The starting design is a 64-residue minibinder, built from strands and loops, that has no well-defined predicted position on its target, an AB hydrolase-1 domain-containing protein from Rhodococcus. All structures and binding changes here come from a computer model's assessment of each interface, not from measurements.

Target sequence: MTPLRTRTPPEWARDNVDRLVDASAAPTTRARAETLGDLLHREGISDAVEMMSRSDLLAIVAEISCPLMVVYGQNDTITPADESIRRFGALRRPPDIQRVARSGHLLPVEAPAELAGHIRNHIQEEQQ

Starting binder: PKVIEIDDDGTLNLYEDDEDDEYYFVVDGVELPAYMYFDEDDDSLSLLLQPKNGKAVILPAAAN

Predicted starting complex, target first:
Amino acid sequence: MTPLRTRTPPEWARDNVDRLVDASAAPTTRARAETLGDLLHREGISDAVEMMSRSDLLAIVAEISCPLMVVYGQNDTITPADESIRRFGALRRPPDIQRVARSGHLLPVEAPAELAGHIRNHIQEEQQ
Amino acid sequence: PKVIEIDDDGTLNLYEDDEDDEYYFVVDGVELPAYMYFDEDDDSLSLLLQPKNGKAVILPAAAN
Repeated sequence: MTPLRTRTPPEWARDNVDRLVDASAAPTTRARAETLGDLLHREGISDAVEMMSRSDLLAIVAEISCPLMVVYGQNDTITPADESIRRFGALRRPPDIQRVARSGHLLPVEAPAELAGHIRNHIQEEQQ
Repeated sequence: PKVIEIDDDGTLNLYEDDEDDEYYFVVDGVELPAYMYFDEDDDSLSLLLQPKNGKAVILPAAAN
């Protein structure tokens, strides 16, 4: 029997959820984060092997010439916004950086409506 | 296609078939082709979302 690619929440996901989501996240949000985090971990590793030549995010951001927005959770400890603001601030065309309050790393799970609003506003704006 | 979808009520959906390996991320009804990048400096993954109107959004993804 070959197991499905999606596993039941392993001890890894449970052990790591506090790093992924904000401390204020509700239990249902945490359960969803475990599901999405496990999925992204599985799919991301496979795609990362195919995309290793593009492993420098600063270089990728520097090559994007269209309007770019980067969205961070305010309390994200995995990819802290302050570190990225410093890295991107030296670029000739720094991205628009948005922070989402009371959110950690998994914005689609922690603050889906706020994330969608930022994306919609960015897509619809003509200012750049 | 492999699709990660979060409905407006927060329900998370995963769709998978074997036709191709492209990804779509659906947030609040907005369909965004997604590409994943691994950042060796941070050991983190990022999602690059490219709506068709010539704009880009980067969303840091979960690292392992």

Each mutant is made from the best binder so far, called the reference, and compared with it.

## Mutant 1: V27T

The V27T mutant's engagement with the target likely remains steady. Threonine, similar to valine in size but more polar, is modelled on the binder's third strand against target A116. That contact brings no clear advantage, so the starting design remains the reference.

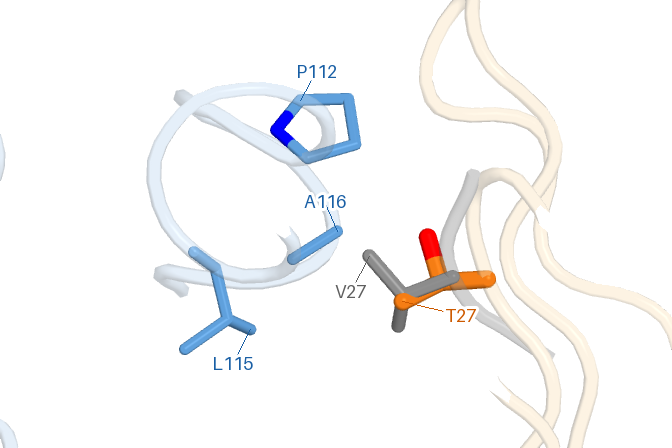
V27T near target P112, L115 and A116, with the old side chain gray, the new one orange and target residues blue. These views use one predicted model apiece and draw its polar contacts as dashes; the text counts only contacts that most of the models share.

## Mutant 2: V27N+K55L+A56P+N64S

In terms of predicted binding, V27N+K55L+A56P+N64S is a step backward. Neither design settles on the target, so contacts cannot explain the drop. Proline lacks a backbone NH and may disturb the binder's sixth strand, but its effect is not isolated.

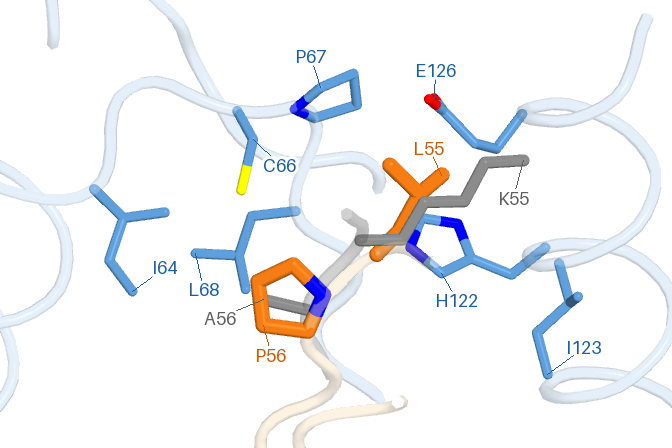
K55L and A56P near target I64, C66, P67, H122 and I123.

## Mutant 3: V27F

Should V27F be made, recognition of the target is expected to continue about unaltered. The ring reaches A116 and I119 on a target helix, but extra bulk here helps no more than extra polarity did. Valine stays.

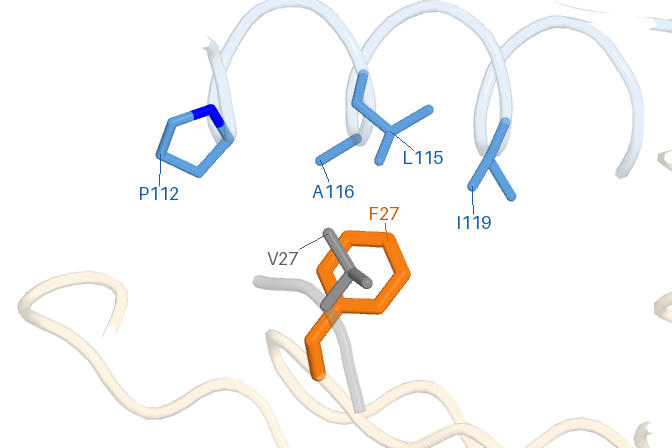
V27F beside target P112, L115, A116 and I119.

## Mutant 4: E40R+S44F+G54A+L59K

With E40R+S44F+G54A+L59K, the binder's predicted affinity falls. The set reverses a loop charge, adds a ring to the fifth strand, replaces a flexible loop glycine and puts a charge on the sixth strand. Neither design is placed reliably, leaving the cause open.

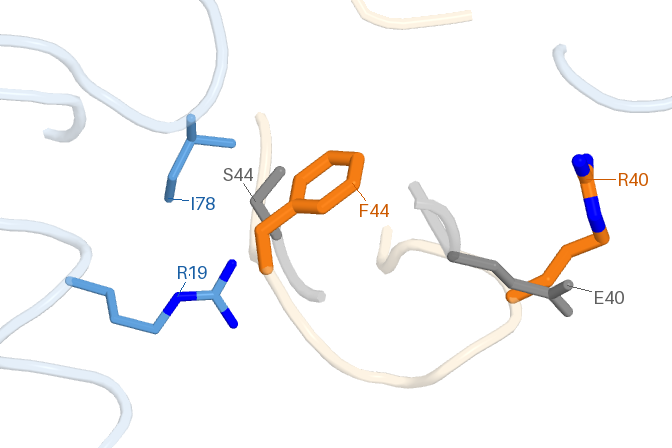
E40R and S44F with target R19 and I78, the old binder overlaid on the new pose.

## Mutant 5: F38A

Given F38A, the mutant is expected to far surpass the reference in binding. The previously unsettled binder now takes a definite position, with the backbone of its A38, on the fourth strand, hydrogen-bonded to the backbone of target L57. Removing the ring may let the strand approach the target in this setting. F38A is carried forward.

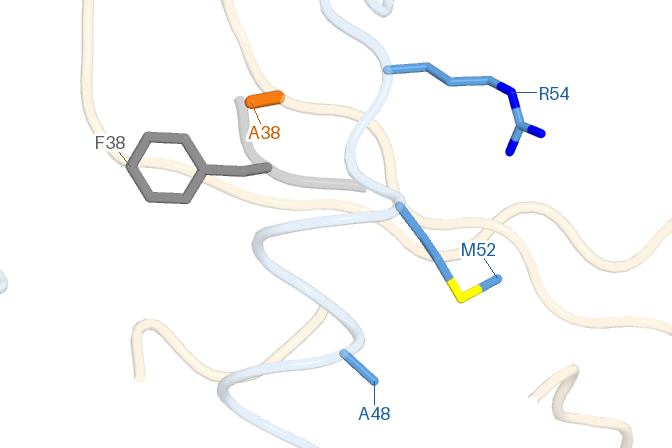
F38A beside target A48, M52 and R54.

## Mutant 6: V27A+D39H+I58G+N64G

The V27A+D39H+I58G+N64G mutant's engagement likely fades sharply. In the reference, binder V27 rests on target I119 and R120, and binder D39 forms a salt bridge with target R87. Binder I58 lies against target L68 and V70 while pairing its backbone with target M69 and V71. Binder N64 has no consistent partner. The mutant loses its defined position, though no single mutation can be blamed.

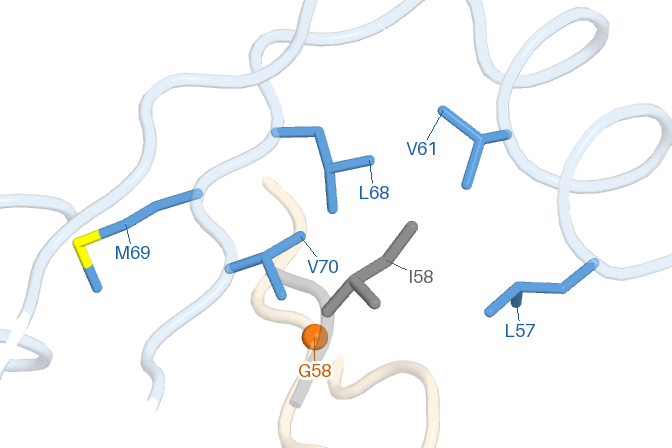
I58G among target L57, V61, L68, M69 and V70.

## Mutant 7: I58D

For predicted binding, I58D is a large step backward. Binder I58 covered target L68 and V70 where the sixth strand pairs with a target strand, and with aspartate the binder no longer docks convincingly. Aspartate could offer the same backbone hydrogen bonds, so the likely problem is a charge on a hydrophobic patch.

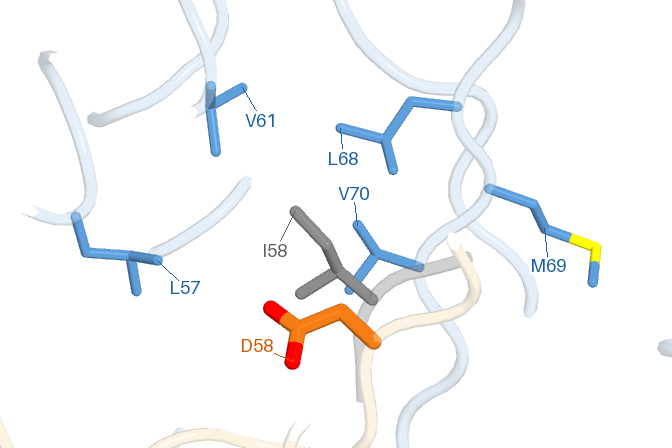
I58D among target L57, V61, L68, M69 and V70.

## Mutant 8: N53Q

Should N53Q be made, recognition is predicted to deteriorate greatly. Binder N53, in a loop, had no lasting contact, whereas the longer glutamine reaches target I123. The binder also shifts: its P60 meets target T79, but its M36 leaves target V49, and its A38 and S46 lose target L57. The rearrangement seems to cost more than the new contacts return.

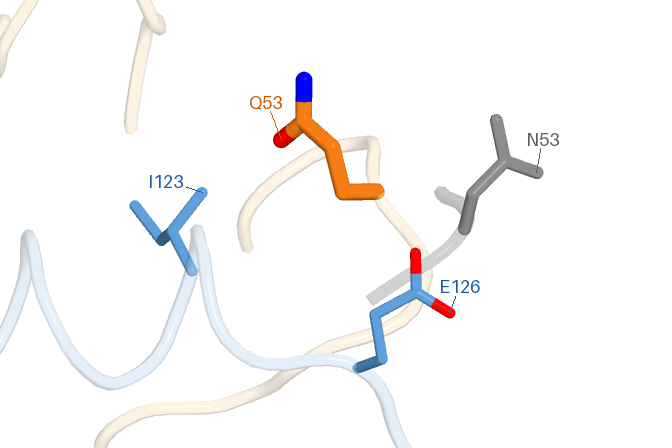
N53Q near target I123 and E126.

## Mutant 9: A56L

With A56L, the binder's computed affinity rises. Alanine here on the sixth strand already made backbone hydrogen bonds to target P67, M69 and H122. Leucine keeps them and adds packing against target I64 and C66, probably filling hydrophobic space that a methyl group cannot reach.

Elsewhere, binder I4 gains target P108, binder E16 forms a salt bridge with target R42, binder L12 trades target P112 for R32, and binder A38 loses its bond to target L57. A56L joins F38A in the reference.

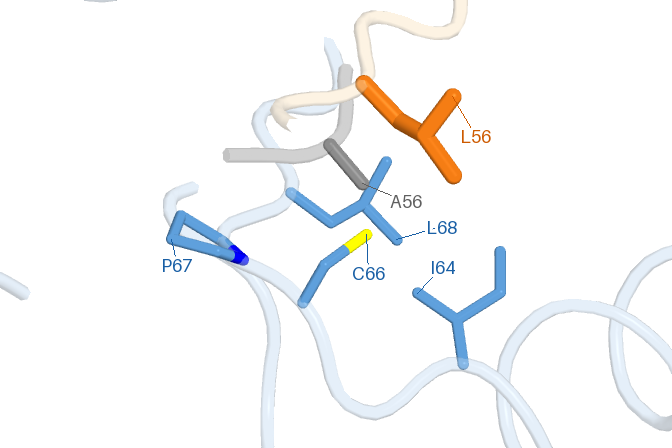
A56L beside target I64, C66, P67 and L68.

## Mutant 10: L14F+A38F+L56A+L59I

Given L14F+A38F+L56A+L59I, binding is expected to fall far short of the reference. Both accepted mutations are undone: binder A56 loses target I64 and C66, and binder F38 only grazes target S55, where alanine made backbone bonds to target S53 and S55. Binder position 14 also swaps target T35 for L39, and position 59 keeps target L115 but loses P108. The reversions plausibly contribute, but the effects cannot be separated.

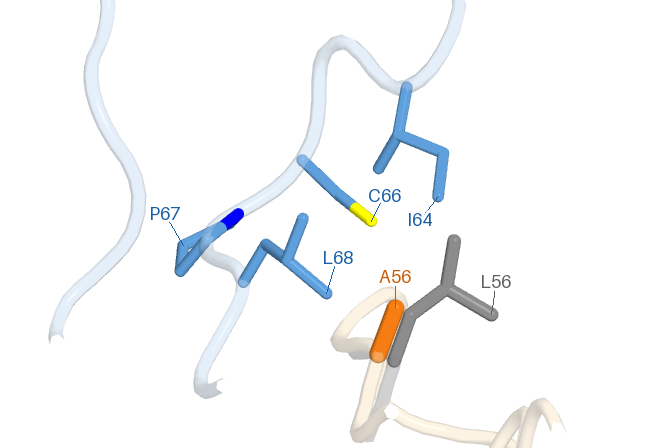
L56A beside target I64, C66, P67 and L68.

## Mutant 11: V27Y+D28H+P60L+A63V

The V27Y+D28H+P60L+A63V mutant's engagement likely weakens a great deal. Binder V27 had touched target A116 and I119, and binder D28 had a salt bridge with target R120. Binder P60 sat against target Y72, H105 and L107, and binder A63 against target I78. No dependable placement remains, perhaps because larger side chains crowd these sites while the acidic charge disappears.

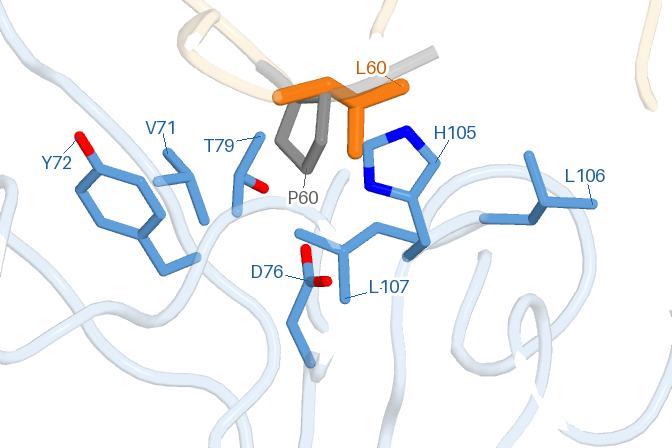
P60L among target Y72, D76, T79, H105 and L107.

## Mutant 12: M36L

In terms of modelled binding, M36L is a major setback. Binder M36, on the fourth strand, touches target L40 and makes a backbone hydrogen bond to target S53. With leucine, the binder has no clear position. Both residues are hydrophobic, so methionine's flexible, unbranched shape may be what matters.

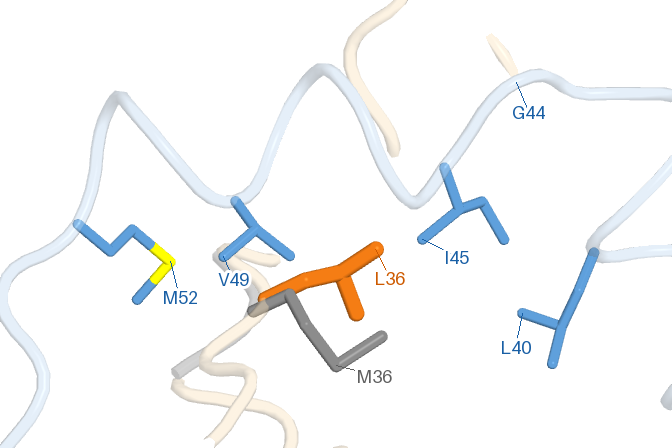
M36L near target L40, G44, I45, V49 and M52.

## Mutant 13: A38Y+D41Y+L45Y+S46F

Should A38Y+D41Y+L45Y+S46F be made, recognition is predicted to improve. Binder D41, L45 and S46 only brushed the target. Now binder Y41 lies against target E83 and R87 and hydrogen-bonds to that glutamate, binder Y45 rests on target R42, and binder F46 covers target L57 and I60. Binder Y38 meets target M52 and retains a backbone bond to target S55, giving up alanine's contacts with target S53 and R54.

The rings probably turn glancing contacts into broader packing, though none can be credited alone. Tyrosine's presence at 38 also suggests that the F38A gain was not simply a demand for a small residue. This mutant becomes the reference.

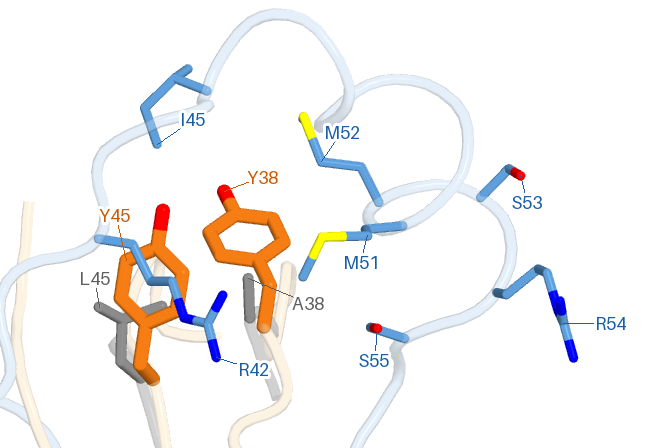
A38Y and L45Y with target R42, I45, M52 and S55.

## Mutant 14: N13Y

With N13Y, predicted affinity falls. Binder N13, on the second strand, only skimmed target R32, and tyrosine finds no stable partner. Binder M36 gains target G44, but binder F25 loses target L115 and I119, so the cost may be indirect.

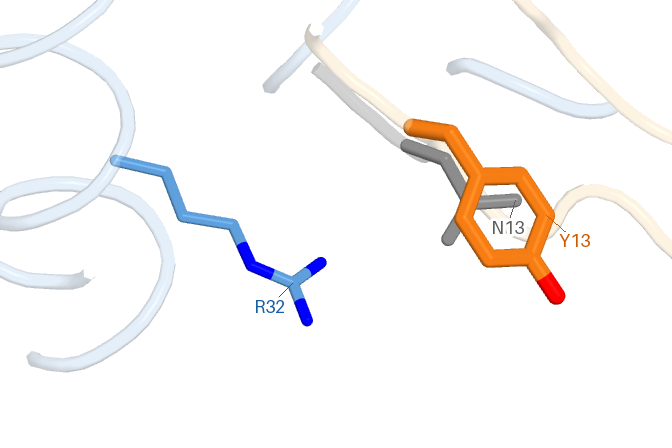
N13Y near target R32.

## Mutant 15: Y23E

Given Y23E, the mutant is expected to bind far less well than the reference. Binder Y23, on the third strand, hydrogen-bonds to the backbone of target L39 and leans on target L40. Glutamate does neither and just grazes target I45, while binder I4 slips from target L36 and P108 to L40. A shorter, charged side chain seems poorly suited to this leucine-rich helix.

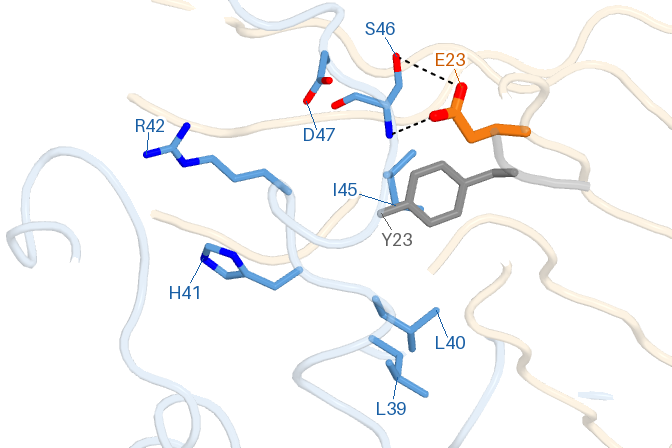
Y23E beside target L39, L40, R42 and I45.

## Mutant 16: L14F

The L14F mutant's engagement with the target likely fades. Binder L14, on the second strand, nestles among target L4, T35, L36 and L39 and pairs its backbone with target L4. Phenylalanine holds none of these consistently, and binder I4, M36 and Y38 also lose packing. The rigid ring probably fits less well than leucine, which may have contributed to mutant 10's decline too.

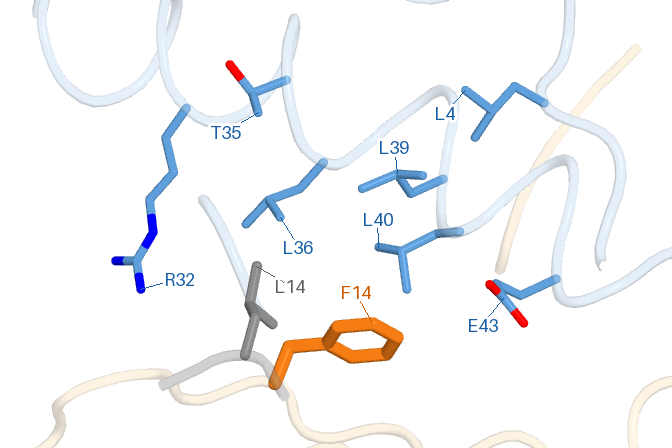
L14F among target L4, T35, L36 and L39.

## Mutant 17: V3I+D28T+Y38R+Y45F

As for predicted binding, V3I+D28T+Y38R+Y45F is a long step backward. Binder position 3 loses target M1, position 28 loses its salt bridge with target R120, and position 45 exchanges packing against target R42 for a faint touch on I45. Binder R38 leaves target M52 but gains contacts that include a salt bridge with target E50. Those apparently fail to offset the losses, although each mutation's share is unknown.

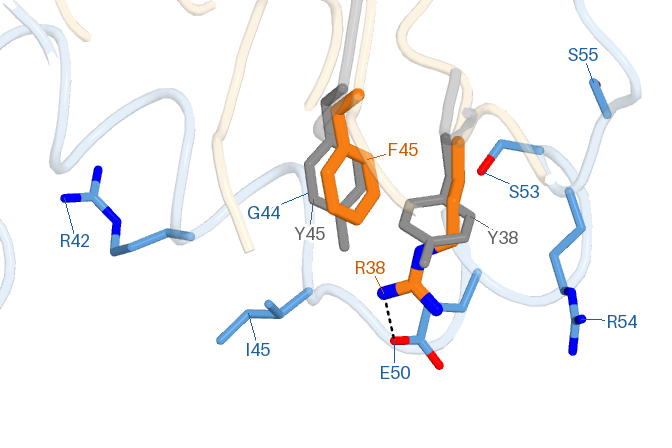
Y38R and Y45F with target R42, I45, E50, R54 and S55.

## Mutant 18: E40F

Should E40F be made, recognition is expected to stay about the same. Binder E40, in a loop, hardly reached target S55, while phenylalanine forms a backbone hydrogen bond with it, an interaction that does not use the ring. Binder L12 and A61 gain packing, but binder Y38 loses target M52 and binder K2 approaches the like-charged target R42. These changes may cancel out, and the reference is kept.

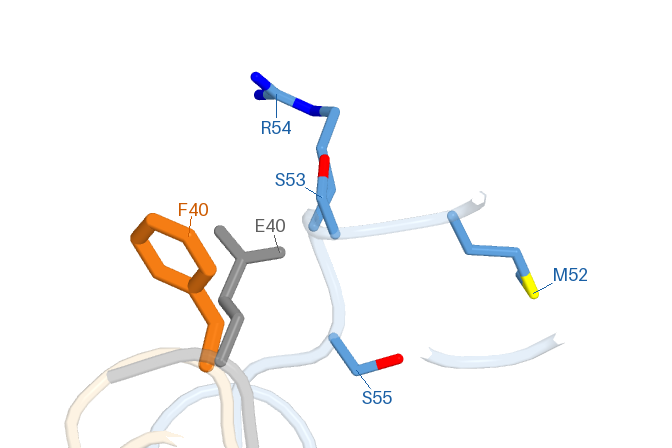
E40F near target M52, S53, R54 and S55.

## What this target wants

The best design is mutant 13, which differs from the start by F38Y+D41Y+L45Y+S46F+A56L. It is predicted to bind far better than the starting design, with a confidently modelled interface.

Final binder: PKVIEIDDDGTLNLYEDDEDDEYYFVVDGVELPAYMYYDEYDDSYFLLLQPKNGKLVILPAAAN

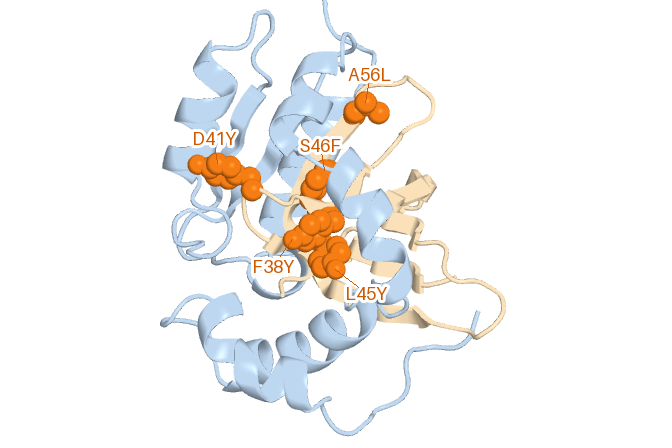
The final complex, with the target pale blue, the binder pale orange and side chains that differ from the start as orange spheres.

The predictions favor a binder strand that pairs with the target backbone at P67, M69 and V71 and carries hydrophobic side chains: leucine at binder position 56 for target I64 and C66, and isoleucine at 58 for target L68 and V70. Along the target helix from T35 to L40, they favor particular shapes, namely binder L14, Y23 and M36.

They also favor aromatic residues, as a group, at binder positions 38, 41, 45 and 46, with tyrosines at 41 and 45 facing charged target residues and phenylalanine at 46 on a hydrophobic patch. Binder D28's salt bridge with target R120 and binder P60's packing against target Y72 and H105 look worth keeping, though neither residue was changed alone.

The predictions disfavor a negative charge at binder position 23 or 58, a bulky ring at 13 or 14, and even the conservative swaps M36L and N53Q. Added contacts fare best when they build on the strand pairing and leave the surrounding hydrophobic packing largely in place.